A binder at this site has to handle charged and oily groups side by side. The target, a bacterial DUF2924 domain-containing protein, presents arginines and a glutamate among aliphatic and aromatic side chains, and any polar group that loses its water needs a new partner.

The target sequence is MKPGTRLVREWKQQVHTVEVDTEGYQYKGTRYDSLSEIARLITGTRWSGPLFFGVKAKQSRQSTETQ

The starting binder is a 126-residue nanobody with the sequence QVQLVESGGGLVQAGGSLRLSCAVSGRSSNNAIMGWFRQAPGKEREFVATIIVRYGTALYADSVKGRFTISRDTAKNMVFLQMNSLKIEDTALYYCAVMYLDDDDDDYTDSGYDYWGQGTQVTVSS

Predicted complex (target, then binder):
């Protein structure tokens, strides 16, 4: 993963930015080892961080989940 | 085993301040996310603020940004909600909740928070 990469996700009308460096993920001035800690803080649920931020491909639901 | 007890609620005039406390017993909150939520009569429970205890990073609902501050005291196993510039629409039952982070799974669940307090009433009058 390239240092300086920015991960951006909107959640409930707020935008969240994570900066990737060689030693982890920076979010709101603090470095984390895991995107999942950040995603759980943001959502209040046990989301996968890589899935939430789009680093890991989102599994398609079987079809018809369109709202 | 794990219990959360909120305190500090009460009646306050609009424009006033209150400080809510949440004491966690039975288990350390050091590796946890803690949150404040509120529910007014006839409305759904609403997110207010959250903090990841180890790091101190906090997030807020837009409706309270700039007026409320979440903080923690890790030695006392407590979190706080400082509420300033209170408005009538802040009237609600305020709940504390905790999500523990010491399970390493990437399973999505819909519940999130593991334990909830009974709530403390905040009433803002004109």
């Amino acid at each position: 993963m390239k240092p300086g990469t920015r991960l951006v996700r909107e959640w409930k009308q707020q935008v969240h930015t994570v900066e990737v460096d060689t030693e982890g993920y920076q979010y709101k001035g603090t470095r984390y080892d895991s995107l999942s800690e950040i995603a759980r803080l943001i959502t209040g649920t046990r989301w996968s961080g890589p899935l939430f931020f789009g680093v890991k491909a989102k599994q398609s639901r079987q079809s018809t989940e369109t709202q | 085993q794990v219990q959360l007890v909120e305190s500090g609620g009460g009646l306050v005039q609009a424009g006033g301040s209150l400080r809510l406390s949440c004491a966690v017993s039975g288990r350390s909150s050091n590796n946890a996310i803690m949150g404040w939520f509120r529910q007014a009569p006839g409305k759904e429970r609403e997110f207010v603020a959250t903090i990841i205890v180890r790091y101190g990073t906090a997030l807020y609902a837009d409706s309270v940004k700039g007026r409320f501050t979440i903080s923690r005291d890790t030695a006392k196993n407590m979190v706080f909600l400082q509420m300033n510039s209170l408005k009538i629409e802040d009237t609600a039952l305020y709940y504390c909740a905790v999500m523990y982070l010491d399970d390493d799974d990437d399973d999505y669940t819909d519940s999130g928070y593991d334990y909830w307090g009974q709530g403390t009433q905040v009433t803002v009058s004109s």

All structures and binding outcomes here are computed estimates, and none has been measured. Numbering runs sequentially along each chain and follows no antibody scheme. Residues belong to the binder unless assigned to the target, and the parent is the best design so far.

## Met99→Asp and Asp103→Glu

In the binder's CDR3 loop, Met99 lies against target Arg40, Gly44, Thr45 and Arg46, while Asp103 forms a salt bridge with that last arginine. Suppose someone claims that Met99→Asp with Asp103→Glu makes a better binder. Do the predictions agree?

They disagree: the variant is predicted to bind worse. It has no reliable modelled pose, so neither change can be singled out, though losing methionine's broad contact is a plausible cost.

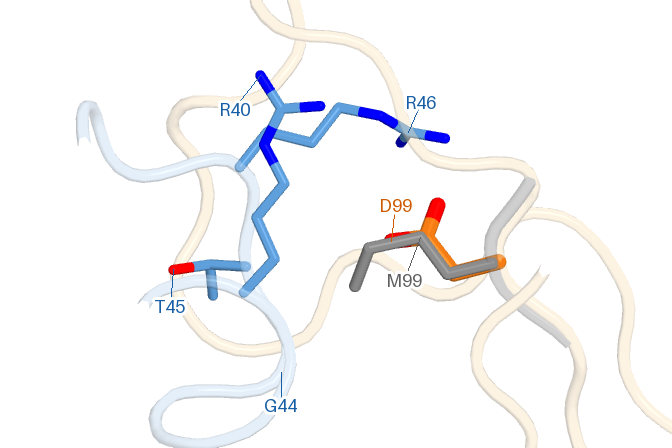
Met99→Asp is overlaid on the parent's pose near target Arg40, Gly44, Thr45 and Arg46, with the old side chain gray, the new one orange and target residues blue. In every panel, a dashed line is a polar contact in that particular model; the description keeps to bonds found in a majority of the models.

## Asp114→Tyr

Asp114 in CDR3 also pairs with target Arg46. Assuming the Asp114→Tyr variant were built, would it beat the parent?

Probably not; it is predicted to fall short. Its placement is uncertain, but tyrosine has no negative charge to offer the arginine, which may account for the decline.

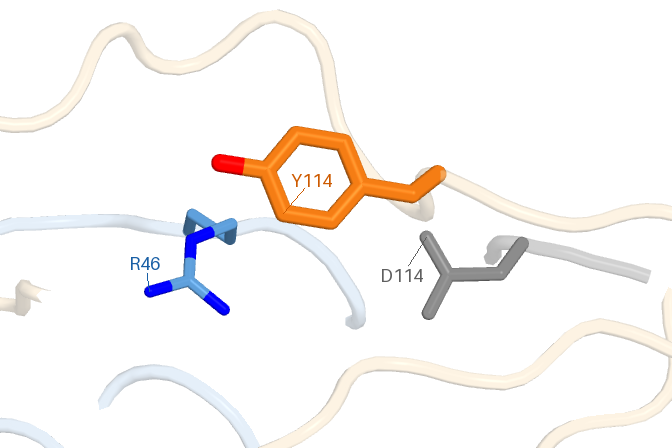
Asp114→Tyr is shown beside target Arg46.

## Thr50→Asn and Ile52→Asp

In CDR2, Thr50 touches target Leu41, and Ile52 touches target Tyr32 and Leu41. Does predicted binding rise after Thr50→Asn and Ile52→Asp?

Yes, it rises, and this variant becomes the parent. Asn50 stays against target Leu41 and hydrogen-bonds to its backbone, while Asp52 hydrogen-bonds to target Tyr32. These bonds apparently outweigh the one Tyr55 loses to target Glu37, although the credit cannot be divided between the changes.

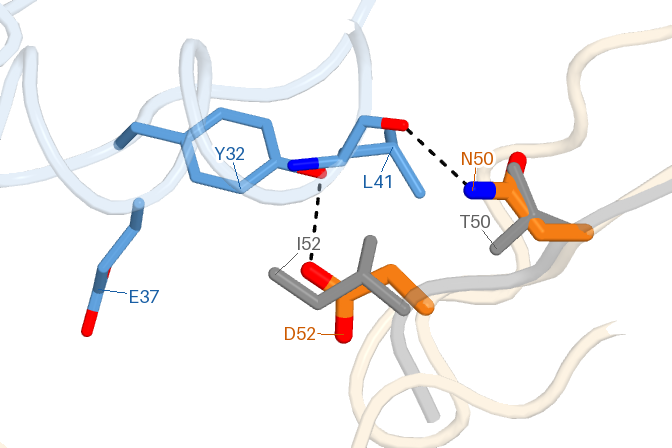
Thr50→Asn and Ile52→Asp are shown with target Tyr32, Glu37 and Leu41.

## Thr109→Pro

Thr109 in CDR3 makes no consistent contact with the target. If we introduce Thr109→Pro, should we expect the binder to improve?

Yes, improvement is expected, and the change is kept. Pro109 rests against target Trp47. Proline's ring suits an aromatic surface, and its restricted backbone may also steady the loop.

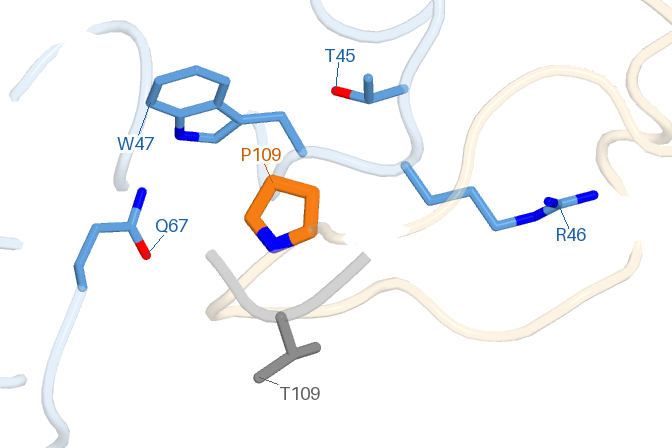
Thr109→Pro is shown with target Thr45, Arg46 and Trp47.

## Asp106→Tyr

Asp106 in CDR3 lies against target Arg46. Would Asp106→Tyr hurt the binder's grip?

No, it is predicted to improve it, and the change is carried forward. The backbone of Tyr106 hydrogen-bonds to the backbone of target Arg46 and Ser48. Nearby, Pro109 gains contact with target Thr45, and Asp110 settles against target Arg46 and bonds to its backbone. The benefit probably comes from a better-seated loop, since the new bonds do not involve the tyrosine ring.

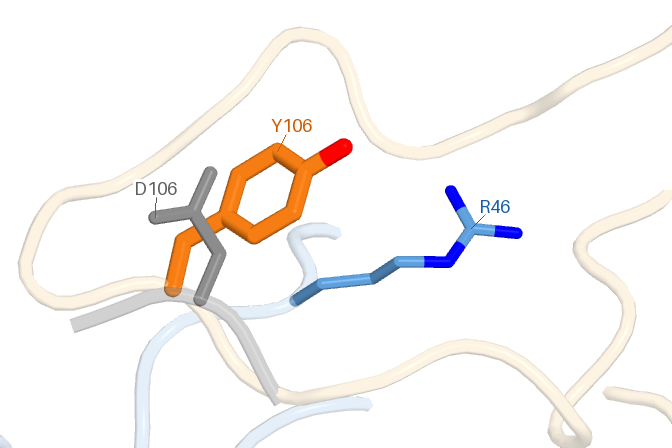
Asp106→Tyr is shown beside target Arg46.

## Ile33→Met

Ile33 in CDR1 sits against target Arg40 and Leu41. For someone deciding whether to order Ile33→Met, is it expected to bind better or worse than the parent?

Worse; predicted binding drops. Met33 touches the same residues, but Tyr55 and Leu101 lose contact with target Glu37, and Asp52 moves away from that like charge. The longer side chain may shift the neighboring loops.

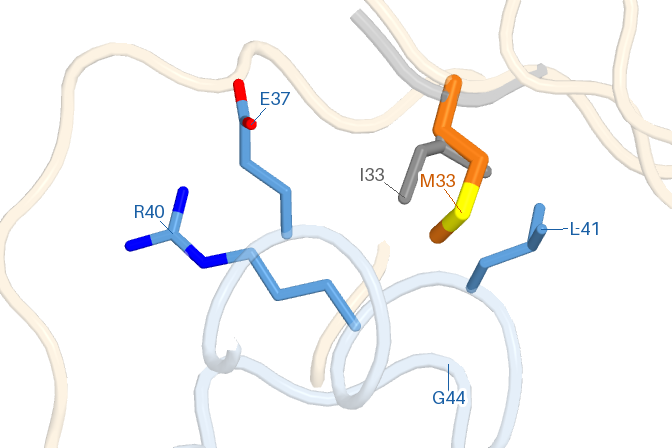
Ile33→Met is shown with target Glu37, Arg40, Leu41 and Gly44.

## Leu101→Asp and Tyr108→Arg

In CDR3, Leu101 contacts target Glu37 and Arg40, while Tyr108 only grazes target Trp47. Would you agree that Leu101→Asp with Tyr108→Arg makes a better binder?

The predictions rate it about equal, so the parent stays. Asp101 forms a salt bridge with target Arg40 but sits near the negative target Glu37, and Arg108 remains marginal. Asp52 also moves from target Glu37 to touch target Leu41, and Tyr55 loses contact with that glutamate. Gains and losses may simply cancel.

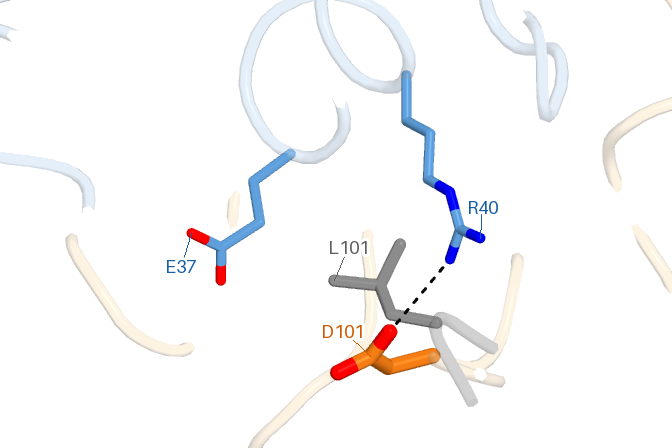
Leu101→Asp is shown with target Glu37 and Arg40.

## Tyr55→Ser

Tyr55 in CDR2 covers target Thr30, Tyr32 and Glu37. If the Tyr55→Ser variant were made, would it outdo the parent?

Probably not; its computed binding is weaker. Ser55 hydrogen-bonds to target Tyr32 and Thr57 gains a bond to target Thr30, but Asp52 loses its own bond to target Tyr32. The new polar contacts seem unable to replace both that bond and a broad aromatic surface.

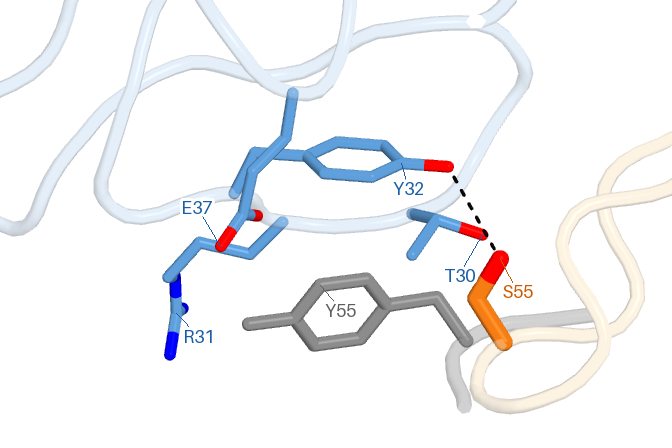
Tyr55→Ser is shown with target Thr30, Arg31, Tyr32 and Glu37.

## Thr57→Ile

Thr57 in CDR2 touches target Tyr27, Lys28 and Leu41 and hydrogen-bonds to target Tyr32. Does binding rise after Thr57→Ile?

No, predicted binding stays flat, and threonine is retained. Ile57 contacts target Lys28, Thr30, Tyr32 and Leu41, and Asp52 also reaches that leucine. Nonpolar contact appears to make up for the missing hydrogen bond.

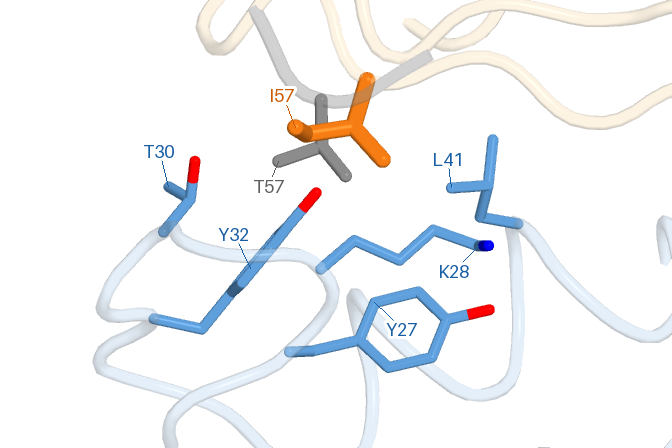
Thr57→Ile is shown with target Tyr27, Lys28, Thr30, Tyr32 and Leu41.

## Asp52→Gly

Asp52 hydrogen-bonds to target Tyr32 while lying near the like charge of target Glu37. Should we expect an improvement from Asp52→Gly?

No, expect a decline. Gly52 only brushes target Leu41, and Tyr55 loses contact with target Glu37. Relief from repulsion apparently fails to repay the lost contacts, and glycine may also loosen CDR2.

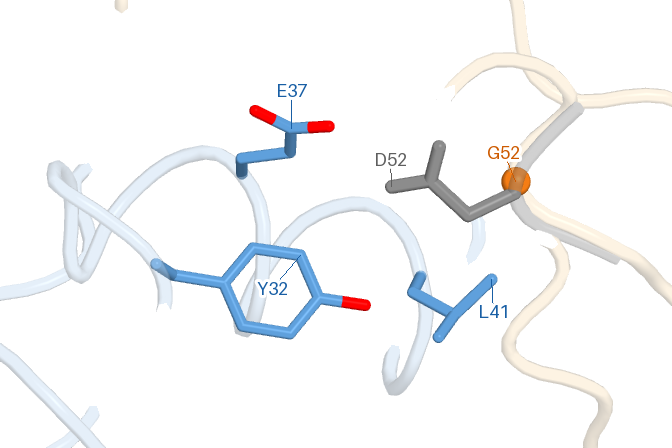
Asp52→Gly is shown with target Tyr32, Glu37 and Leu41.

## Met99→Glu

Met99 still spans target Arg40, Gly44, Thr45 and Arg46. Would Met99→Glu loosen the binder's hold?

Yes, it is predicted to weaken binding greatly. Glu99 touches target Arg40 and forms a salt bridge with it, but leaves the rest of the patch. Together with the earlier variant containing Asp99, this suggests that nonpolar coverage matters more here than complementary charge.

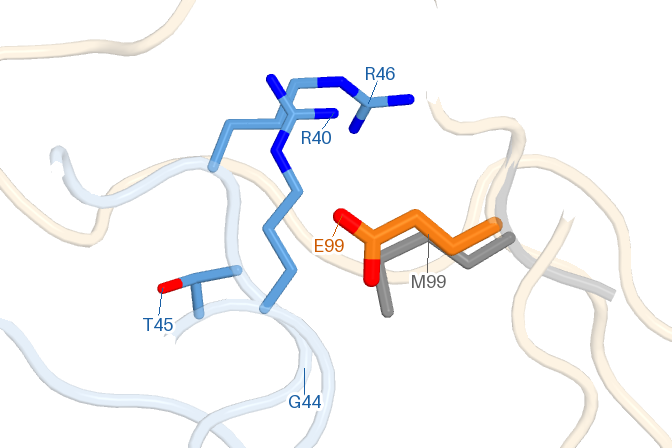
Met99→Glu is shown with target Arg40, Gly44, Thr45 and Arg46.

## Pro109→Ser

Pro109 rests on target Thr45 and Trp47. Before ordering Pro109→Ser, should we count on better or worse binding than the parent's?

Far worse; predicted binding drops sharply. Ser109 finds no lasting contact, and Tyr55 and Leu101 come away from target Glu37, although Leu59 gains target Tyr27. Serine behaves like the original threonine, which supports a role for proline's ring and rigidity.

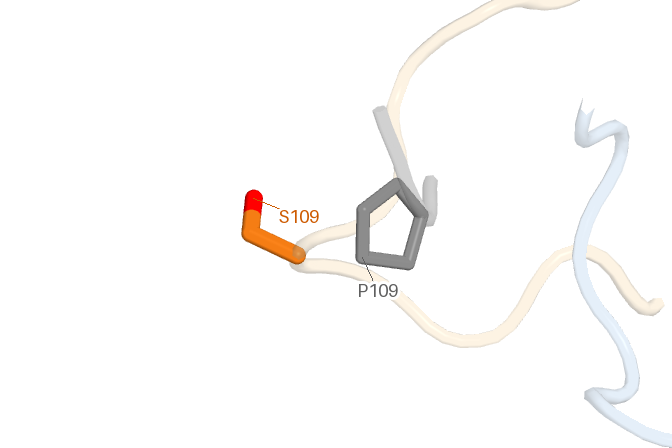
Pro109→Ser is shown with the parent overlaid on the variant's pose.

## Tyr108→Ile

Tyr108 makes only glancing contact with target Trp47. Is it fair to claim that Tyr108→Ile gives a better binder?

No, it is predicted to bind far worse. Ile108 is just as peripheral, so its direct contacts do not explain the drop. Farther off, Tyr55 and Leu101 lose target Glu37. Since the variant containing Arg108 holds level, an aromatic ring may be dispensable, and isoleucine's branching next to the backbone may instead distort the loop.

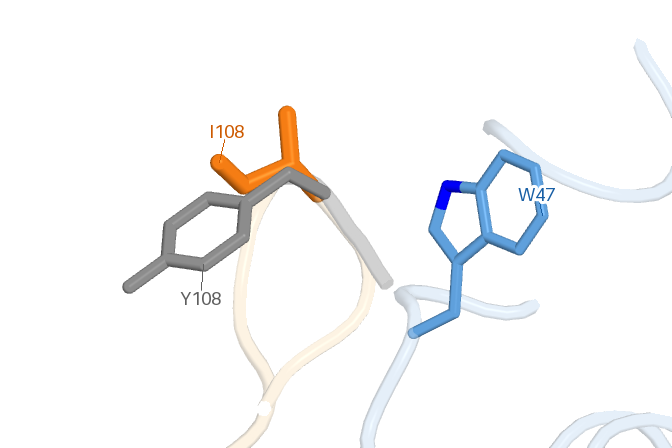
Tyr108→Ile is shown beside target Trp47.

## Tyr106→Pro

Tyr106 pairs its backbone with that of target Arg46 and Ser48. Assuming Tyr106→Pro were built, would it beat the parent?

Probably not; it is expected to fall short. Pro106 loses those bonds and scarcely reaches target Arg46. Asp103, Asp105 and Pro109 also stop resting against target Arg46, Ser48 and Thr45, respectively. Proline lacks a backbone NH and restricts the chain's shape, which likely disrupts the pairing.

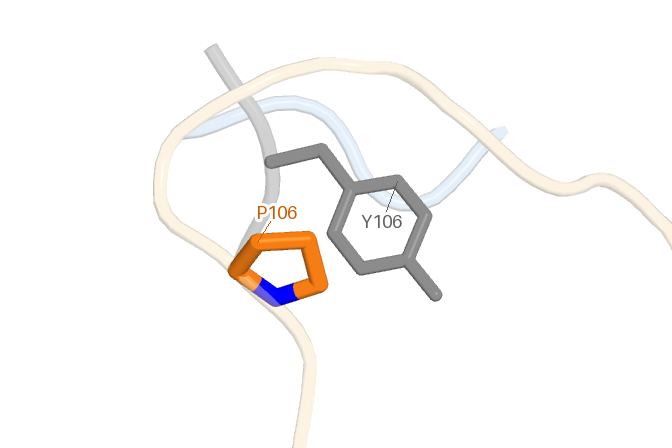
Tyr106→Pro is shown with the parent overlaid on the variant's pose.

## Leu59→Lys and Tyr106→Arg

Leu59 in CDR2 nestles among target His16, Lys28, Leu41 and Ile42, while Tyr106 bonds to the backbone of target Arg46 and Ser48. Does binding rise after Leu59→Lys and Tyr106→Arg?

No, predicted binding falls steeply, and no dependable pose emerges. Putting lysine in a partly oily patch beside another lysine is a plausible cause, but the change at 106 could also be responsible.

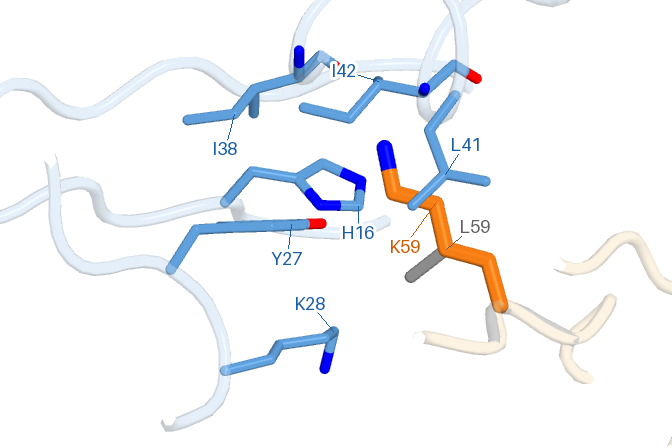
Leu59→Lys is overlaid on the parent's pose among target His16, Tyr27, Lys28, Ile38, Leu41 and Ile42.

## Tyr113→Trp

Tyr113 in CDR3 lies over target Gly44. If we introduce Tyr113→Trp, should the binder improve?

No, a decline is expected. Trp113 keeps the contact, and both it and Gly112 hydrogen-bond to the backbone of target Gly44. However, Asp110 trades its side-chain contacts with target Arg46, including a salt bridge, for a bond between backbones. That trade probably costs more than the new bonds return.

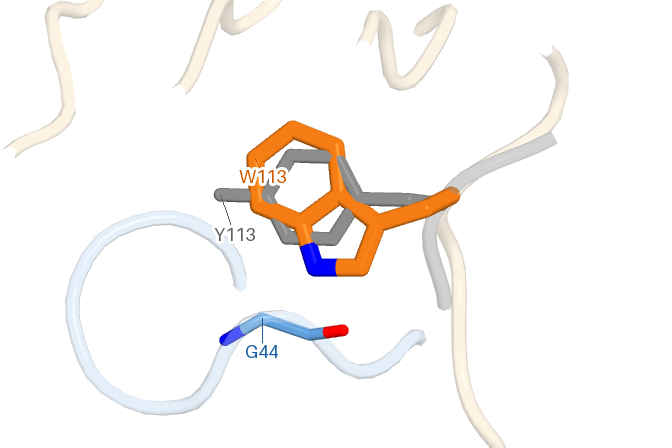
Tyr113→Trp is shown beside target Gly44.

## Tyr55→Asp

Tyr55 lies across target Thr30, Tyr32 and Glu37. Would Tyr55→Asp hurt the binder's grip?

Yes, predicted binding is much weaker, and the variant cannot be placed with confidence. Like serine, aspartate removes the ring, but it would also add negative charge near target Glu37 and the binder's Asp52, which may explain the larger loss.

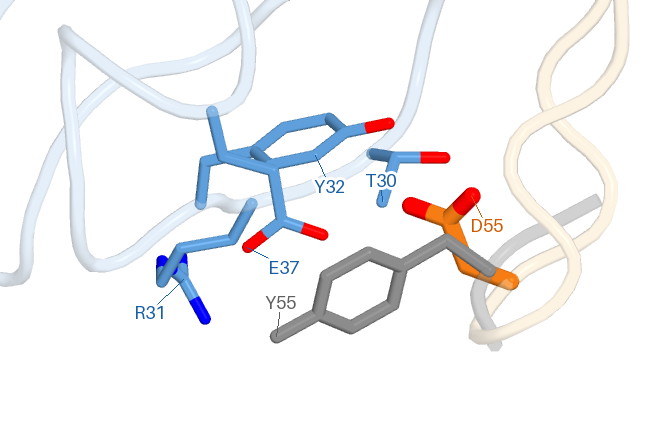
Tyr55→Asp is overlaid on the parent's pose near target Thr30, Arg31, Tyr32 and Glu37.

## What the target wants

The best design carries Thr50→Asn, Ile52→Asp, Asp106→Tyr and Thr109→Pro. It has a confidently modelled interface and is predicted to bind far better than the starting nanobody.

Its sequence is QVQLVESGGGLVQAGGSLRLSCAVSGRSSNNAIMGWFRQAPGKEREFVANIDVRYGTALYADSVKGRFTISRDTAKNMVFLQMNSLKIEDTALYYCAVMYLDDDDYDYPDSGYDYWGQGTQVTVSS

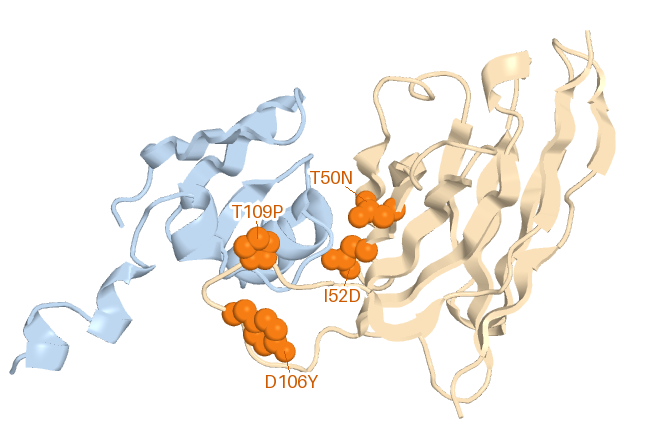
The final complex shows the target in pale blue and the binder in pale orange, with changed side chains as orange spheres.

Around target Tyr32 and Leu41, the predictions favor a CDR2 that combines hydrogen bonds from the Asn50 and Asp52 pair with an aromatic ring at 55 and, less certainly, a nonpolar side chain at 59. Position 57 accepts threonine or isoleucine, while nearby position 33 does better with isoleucine than methionine.

Along target Arg40 and the target loop from Gly44 to Ser48, they favor nonpolar Met99, Tyr106 with its backbone free to pair, and Pro109 against target Trp47. Acidic Asp110 and Asp114 appear worth keeping as partners for target Arg46.

The predictions disfavor acids at 55 and 99, serine at 55 or 109, glycine at 52, proline at 106, isoleucine at 108 and tryptophan at 113. Overall, they favor new hydrogen bonds and salt bridges only when the surrounding contacts remain largely intact.